Reshaping a nanobody against a Streptomyces esterase

The starting design is a 123-residue nanobody that rests all three CDR loops on a GDSL-type esterase/lipase family protein from Streptomyces mirabilis. Every structure and outcome here is computed, with nothing measured at the bench.

The target: MVRGEGRPAFRAGRSRPGGVEAVVVLLGLNDIGFSETDEQPTYKPAPVVEADELIDGYRELIRQARGRGLRAIGATLLPFGGSDHWGERAAKVSREVNGWILGAGEWDAVVDLNGVLADPEDPDRLRGVYDFGDHLHPNDAGYEVMAEEVAGCF

The starting nanobody: QVQLQESGGGLVQAGGSLRLSCTASGRTLSIPAMGWFRQAPGKDREFVAAINLRGGSTDNAGSVKGRFTISRDNAKNTVYLQMNSLKPEDTAVYYCAASRGYRLRDLGFKVYWGQGTQVTVSS

Backbone model:
């Protein structure tokens, strides 16, 4: 689903009412490098990805999509609480980015995949029926719900 | 996936006011835009007003500017259209609309429609 450089498209293809083409941008958490390693006493601290850096990357993707005559659909980052990637800093960055995706109005349309996959009792986590088992990757049922939500744009 | 229910239409004399309401239900989490279109007899459906449900920014058709105000109550999943200084040419069926596309006026993405509510402005 996602190819690792922090610029995944959920689906890059032609699926549009009225002949309008669109691309869905969904970043995988592994691909954007969320890290808490700069808190470890090691020889080199790892870079910390900031929300502004991710947002600037999204803006570039939107600009590129529009330059190709495509509409850009923004998908929120998935819940990942309880996963190996989880930490206070990563959680804050994810919330800031998702707030921007949903609220800034810079996308042509948005899909709140975070909201539909979240556990209603713990919204930072994938709901158990959608969880592959690592609190990070959706299972088949999760991917089906994601596809259904994207299809609802068209 | 999204159902819209309008209310508040009716008959009013020119110069009067009405307030339309539209409540959304179903899968509303991803809906950034709601608003109103209208269709007069023998005419195409036309855009009236829209509101961004997250930031609150609004978009109004020129023909209703200064007379109609769109607002929202996110806790109730409801948007309102306050219509003041009504004119006979405002007579139409008013349809609530919602979309995952931010620019509802453009109709670029799927639009969920209400069943409509009649507004009649007598001279």
């Amino acid at each position: 689903m996602v190819r690792g450089e922090g610029r995944p498209a959920f689906r890059a293809g032609r699926s549009r009412p009225g002949g309008v083409e669109a691309v869905v941008v969904l970043l995988g958490l592994n691909d954007i490098g969320f890290s808490e390693t700069d808190e470890q006493p090691t020889y080199k601290p790892a870079p910390v990805v900031e929300a502004d850096e991710l947002i600037d990357g999204y803006r570039e993707l939107i600009r590129q999509a529009r330059g190709r005559g495509l509409r850009a659909i923004g998908a929120t980052l998935l819940p990942f609480g309880g996963s190996d990637h989880w930490g206070e800093r990563a959680a804050k960055v994810s919330r800031e980015v998702n707030g921007w995706i949903l609220g800034a109005g810079e996308w042509d349309a948005v899909v709140d995949l975070n909201g539909v996959l979240a556990d209603p009792e713990d919204p930072d986590r994938l709901r158990g029926v959608y969880d592959f088992g690592d609190h990070l990757h959706p299972n088949d049922a999760g991917y089906e719900v994601m596809a259904e939500e994207v299809a609802g744009c068209f | 996936q999204v159902q819209l229910q309008e209310s508040g239409g009716g008959l009013v004399q020119a110069g009067g006011s009405l307030r339309l309401s539209c409540t959304a239900s179903g899968r509303t989490l991803s809906i950034p835009a709601m608003g109103w279109f209208r269709q007069a007899p023998g005419k195409d459906r036309e855009f009236v007003a829209a509101i961004n449900l997250r930031g609150g920014s609004t978009d109004n058709a020129g023909s209703v500017k200064g007379r109609f105000t769109i607002s929202r109550d996110n806790a109730k999943n409801t948007v309102y259209l306050q219509m003041n200084s009504l004119k006979p040419e405002d007579t139409a069926v008013y349809y609530c609309a919602a979309s995952r596309g931010y620019r509802l006026r453009d109709l670029g993405f799927k639009v969920y429609w209400g069943q409509g509510t009649q507004v009649t402005v007598s001279s």

Numbering runs sequentially along each chain, not by an antibody scheme. In CDR3, R100, Y102 and K110 pair their backbones with target V110, D108 and C153, while binder F109 lies across strand residues including target I73 and A109. From CDR1, R27 reaches the acidic E148 and E149 on a target helix, and from CDR2, R54 leans on target L102 and G103.

Binder K110 touches target F154 besides bonding to C153. What is the predicted effect of K110->S on binding? Strongly negative. The variant cannot be placed on the target with confidence. Serine could make the same backbone bond, so the long lysine side chain probably matters.

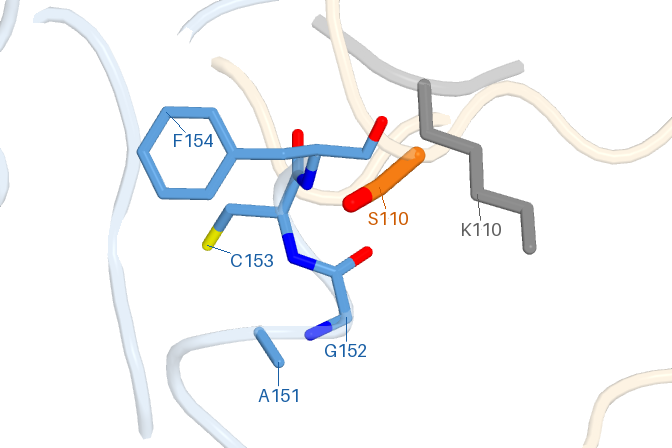
K110->S overlaid on the earlier pose near target C153 and F154, with the old side chain gray, the new one orange and target residues blue. These views use one predicted model apiece and draw its polar contacts as dashes; the discussion ignores those that don't recur across predictions.

R27->S + G101->F removes the salt bridges to target E148 and E149 and enlarges a glycine that grazes target D108 and A109. Is affinity expected to rise? No, a large drop is expected. No reliable pose emerges. Phenylalanine may not fit so near the target, but either replacement could be responsible.

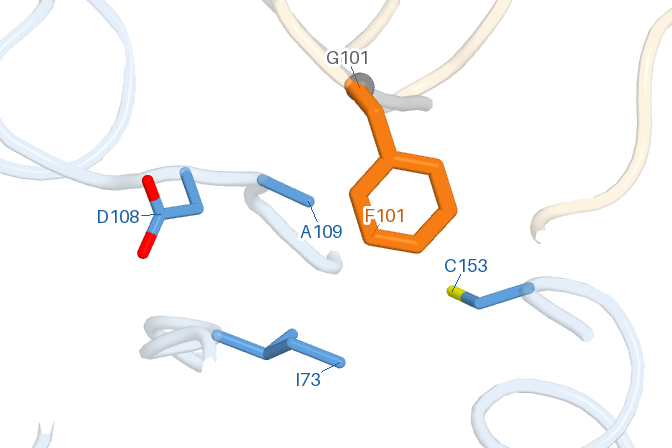
G101->F beside target I73, D108, A109 and C153.

Binder L29 has no steady contact, and G108 only brushes target R71. Does L29->F + G108->E gain or lose predicted affinity? It gains, and becomes the working design. F29 settles against target G115 and V116, while E108 lies along target R71 and forms a salt bridge with it. Both the added hydrophobic contact and the charge pairing plausibly help.

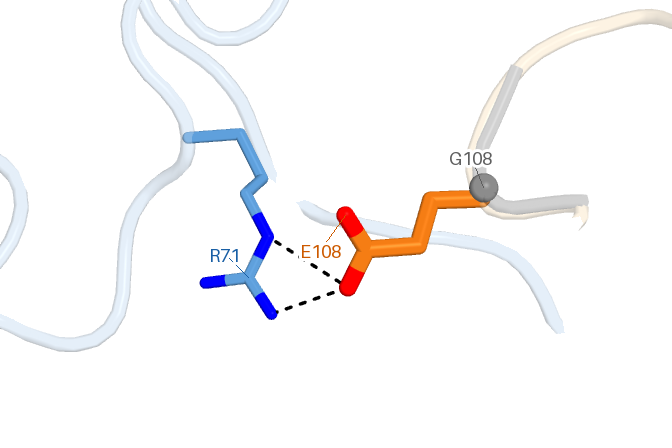
G108->E beside target R71.

Binder R100 bonds to the backbone at target V110 and G152, pairs with E149 and rests against C153; binder Y112 also bonds to G152. What does R100->L + Y112->T do to predicted binding? It weakens it severely, leaving no trustworthy pose. Leucine cannot form a salt bridge and threonine lacks tyrosine's reach, so the pair probably loosens the hold on this helix.

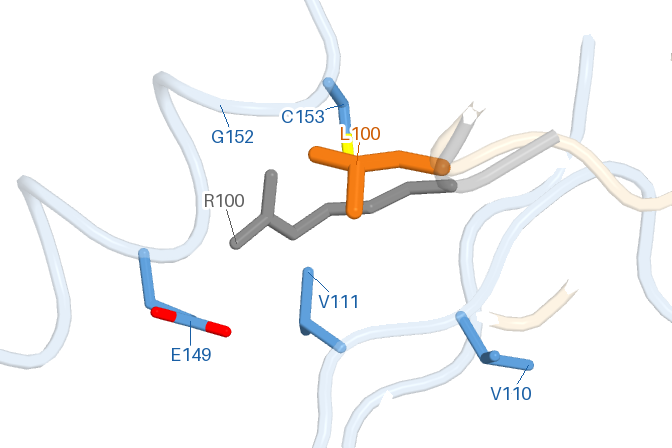
R100->L overlaid on the earlier pose, near target V110, E149, G152 and C153.

R27->D + R103->K alters the partner of target E148 and E149, along with an arginine that bridges to target D108 near the like-charged R66. Should affinity increase? No, a steep decrease is expected. Neither new residue keeps a steady contact, and binder R100 loses its backbone bond to target V110. The glutamates may repel aspartate, and lysine may not reproduce arginine's geometry.

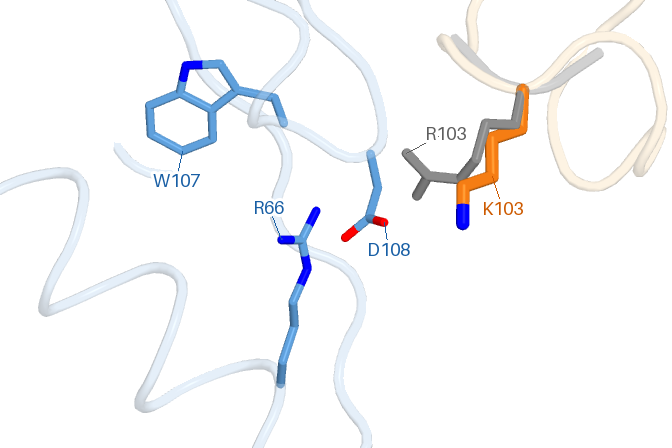
R103->K near target R66, W107 and D108.

Binder Y102 touches target G105, W107 and V110, and hydrogen-bonds to the backbone at target L102 and D108. Does Y102->L gain or lose affinity? It gains in the prediction, and is carried forward. Leucine gives up the bond to target L102 but keeps the rest and adds packing against D108; binder Q1 picks up a bond to the backbone of target E148. A compact hydrophobic side chain seems to suit this loop better.

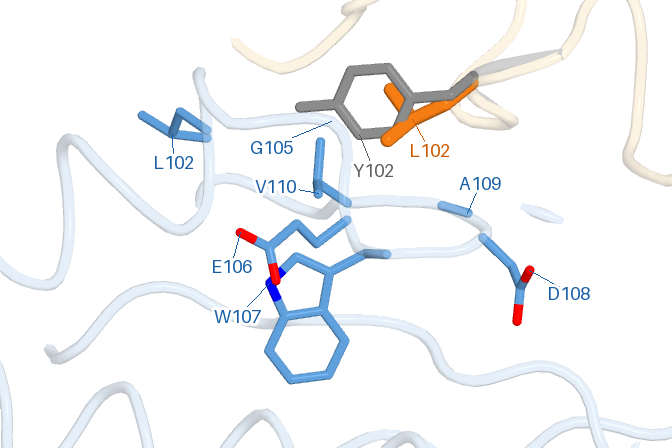
Y102->L among target L102, G105, W107, D108 and V110.

Binder E108 lies against target R71 and pairs with its charge. What is the modelled effect of E108->I? Sharply negative. Isoleucine touches target V20 and R71, but the pose shifts and binder R103 loses its salt bridge to target D108. Hydrophobic contact apparently cannot stand in for the charge pair.

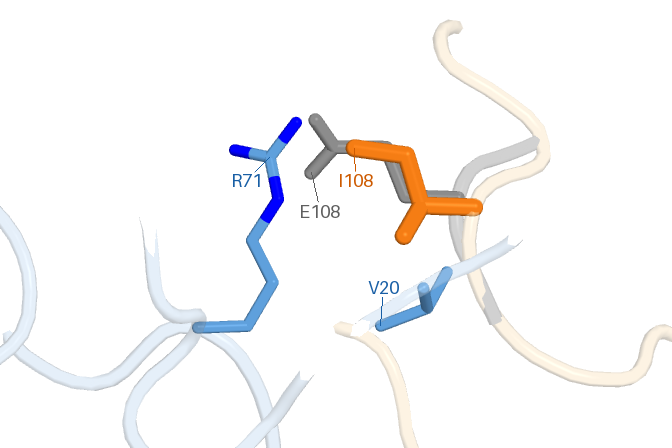
E108->I beside target V20 and R71.

Binder P32 sits on target V110, and R103 pairs with target D108. Is P32->D + R103->N expected to tighten binding? No, it is expected to weaken it greatly. Both new residues merely skim those partners, and although binder D106 gains a salt bridge to target R71, CDR1 loses contacts with target E148 and G115. A charge beside valine and the missing arginine are both plausible costs.

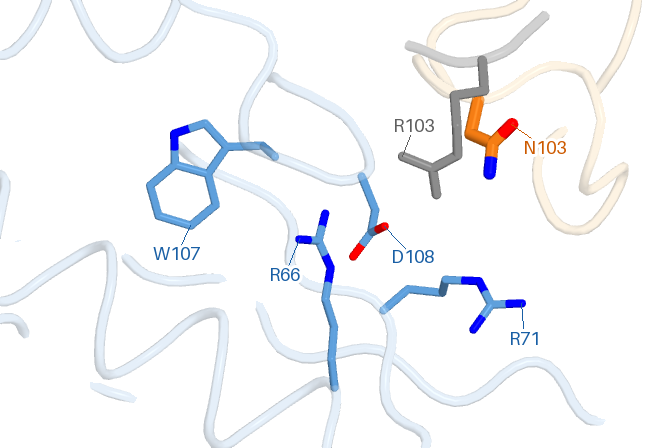
R103->N near target R66, R71, W107 and D108.

F109->Y + Y112->F adds a hydroxyl to the ring covering target R71, I73, D108, A109 and C153, and removes one from the residue bonded to target G152. Does predicted affinity rise or fall? It falls a long way. Y109 leaves target R71 and I73 and picks up F154, while F112 has no lasting contact. The hydroxyl may be unwelcome at the first site and useful at the second, though this round cannot separate the two.

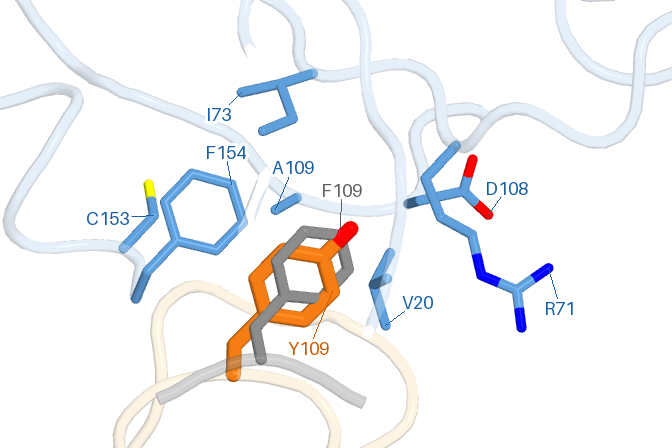
F109->Y among target R71, I73, A109, C153 and F154.

Binder R27 bridges to target E148 and E149, and K110 holds target C153 and F154. How does R27->W + K110->Y affect predicted binding? Very negatively. No dependable pose remains to explain why, although the result fits the earlier suggestion that the lysine matters.

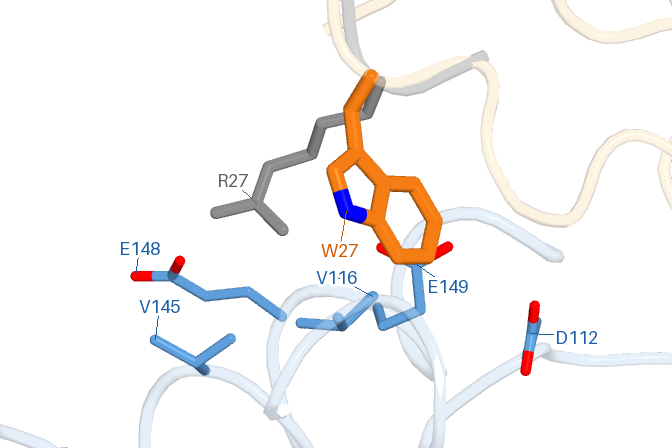
R27->W overlaid on the earlier pose, near target V145, E148 and E149.

Binder R54 leans on target L102 and G103. Is R54->Y expected to increase affinity? No, little change is expected, and the working design keeps arginine. Tyrosine still touches target L102, while binder Q1 and Y112 lose their hydrogen bonds to the target. This spot seems to need only modest packing, which either side chain supplies.

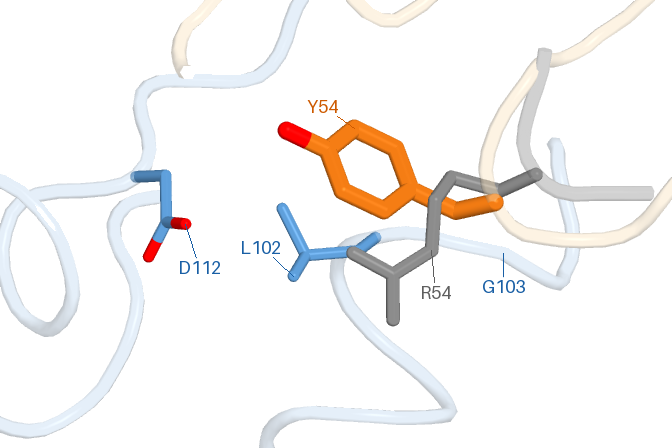
R54->Y near target L102, G103 and D112.

Binder L102 nestles against target G105, W107, D108 and V110, and binder E108 lies along target R71. Does L102->Y + E108->D gain or lose? It loses heavily in predicted affinity. Tyrosine resumes its old contacts, and aspartate keeps the salt bridge without the packing. Tyrosine was already less favored, and the shorter acid probably adds to the cost.

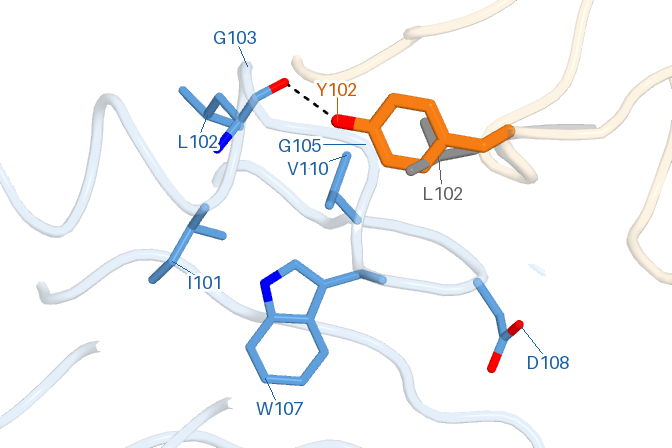
L102->Y among target L102, G105, W107, D108 and V110.

R27->K + R54->Y changes the arginine paired with target E148 and E149 and the one resting on target L102 and G103. What is the predicted effect? About neutral, so the working design stays. Y54 touches target L102, and K27 holds no steady contact. Since Y54 alone is also neutral, the salt bridges of R27 appear dispensable, at least when a positive charge remains.

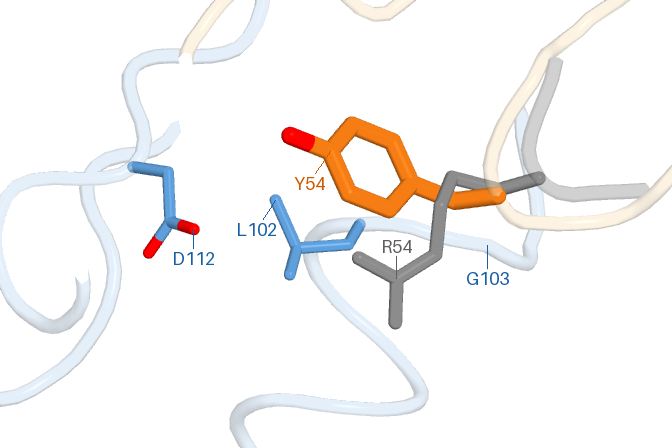
R54->Y beside target L102, G103 and D112.

Binder R100 links target V110 to the helix bearing E149, while G101 grazes target D108 and A109. Should R100->Y + G101->A raise affinity? No, a large decrease is expected. Y100 keeps the backbone bond, touches target V111 and hydrogen-bonds to E149; A101 adds no contact. Target E149 loses its salt bridges to both binder arginines, 27 and 100, which may explain the drop, though alanine could also strain the loop.

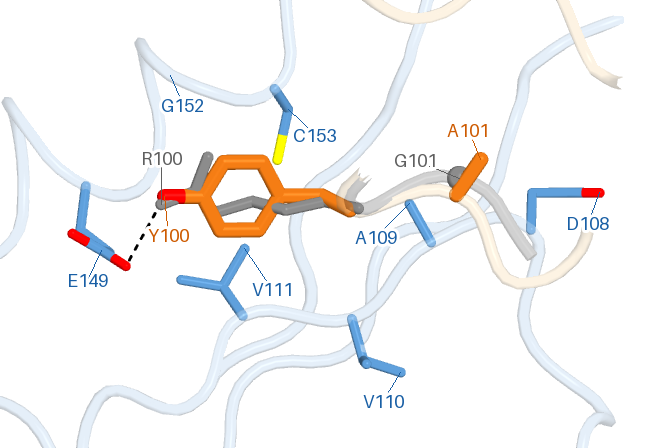
R100->Y + G101->A near target D108, A109, V110, V111 and E149.

Next to binder R54, which rests on target L102 and G103, G55 has no steady contact. Does R54->Y + G55->N gain or lose affinity? It is predicted to gain, and both replacements enter the working design. Y54 touches target L102, and N55 hydrogen-bonds to the backbone of target G103. Because tyrosine alone changes little, the asparagine is the likely source of the gain.

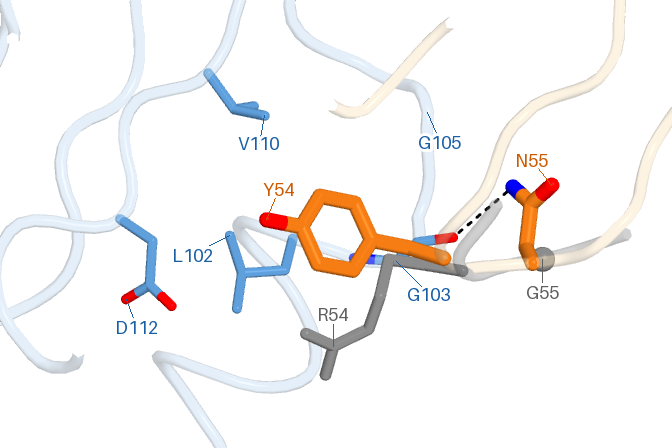
R54->Y + G55->N near target L102, G103 and G105.

F29->W + G101->I enlarges both the ring on target G115 and V116 and the glycine beside target D108 and A109. What is the computed effect on binding? Strongly negative, with no convincing pose. Either side chain may be too bulky for its place.

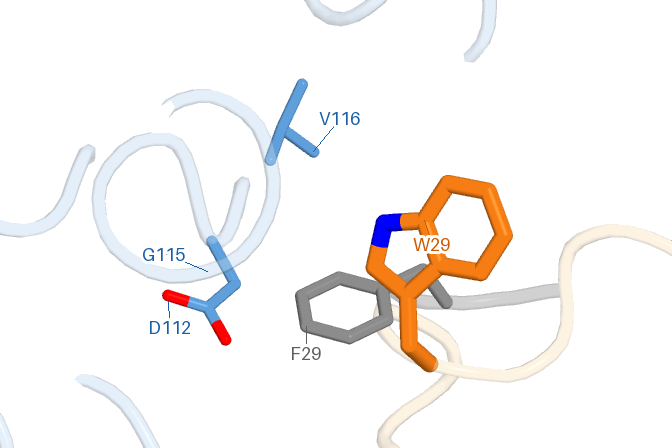
F29->W near target D112, G115 and V116.

The best design overall carries L29->F + R54->Y + G55->N + Y102->L + G108->E. It is predicted to bind far better than the start, and its interface is modelled with confidence.

Its sequence: QVQLQESGGGLVQAGGSLRLSCTASGRTFSIPAMGWFRQAPGKDREFVAAINLYNGSTDNAGSVKGRFTISRDNAKNTVYLQMNSLKPEDTAVYYCAASRGLRLRDLEFKVYWGQGTQVTVSS

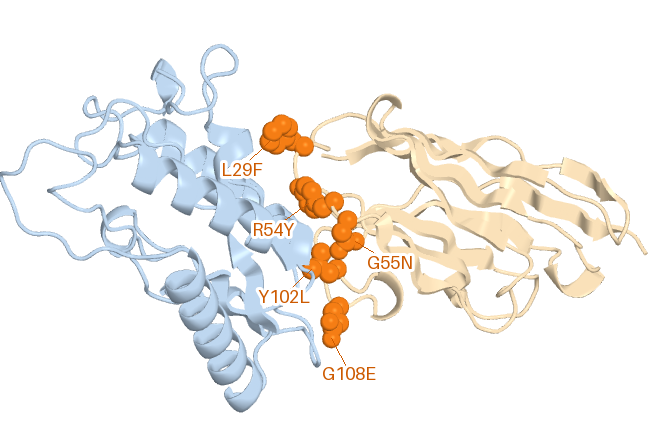
The final complex, with the target pale blue, the binder pale orange and side chains that differ from the start as orange spheres.

The predictions favor a binder whose CDR3 pairs its backbone with target D108, V110 and C153 and surrounds those bonds with matched charges: binder R100 for target E149, R103 for target D108, and E108, long enough to lie along its partner, for target R71. Packing comes from leucine at binder position 102, phenylalanine at 109 and lysine at 110. In the other loops, the favored choices are phenylalanine at 29, against target G115 and V116, and asparagine at 55, reaching the backbone of target G103. Binder position 54 accepts arginine or tyrosine, and 27 tolerates lysine.

The predictions disfavor shrinking binder K110 to serine or trading E108 for isoleucine. They also argue against replacing binder R100 or R103, removing the positive charge at 27, or giving G101 a side chain, though each of those is tested only alongside another replacement.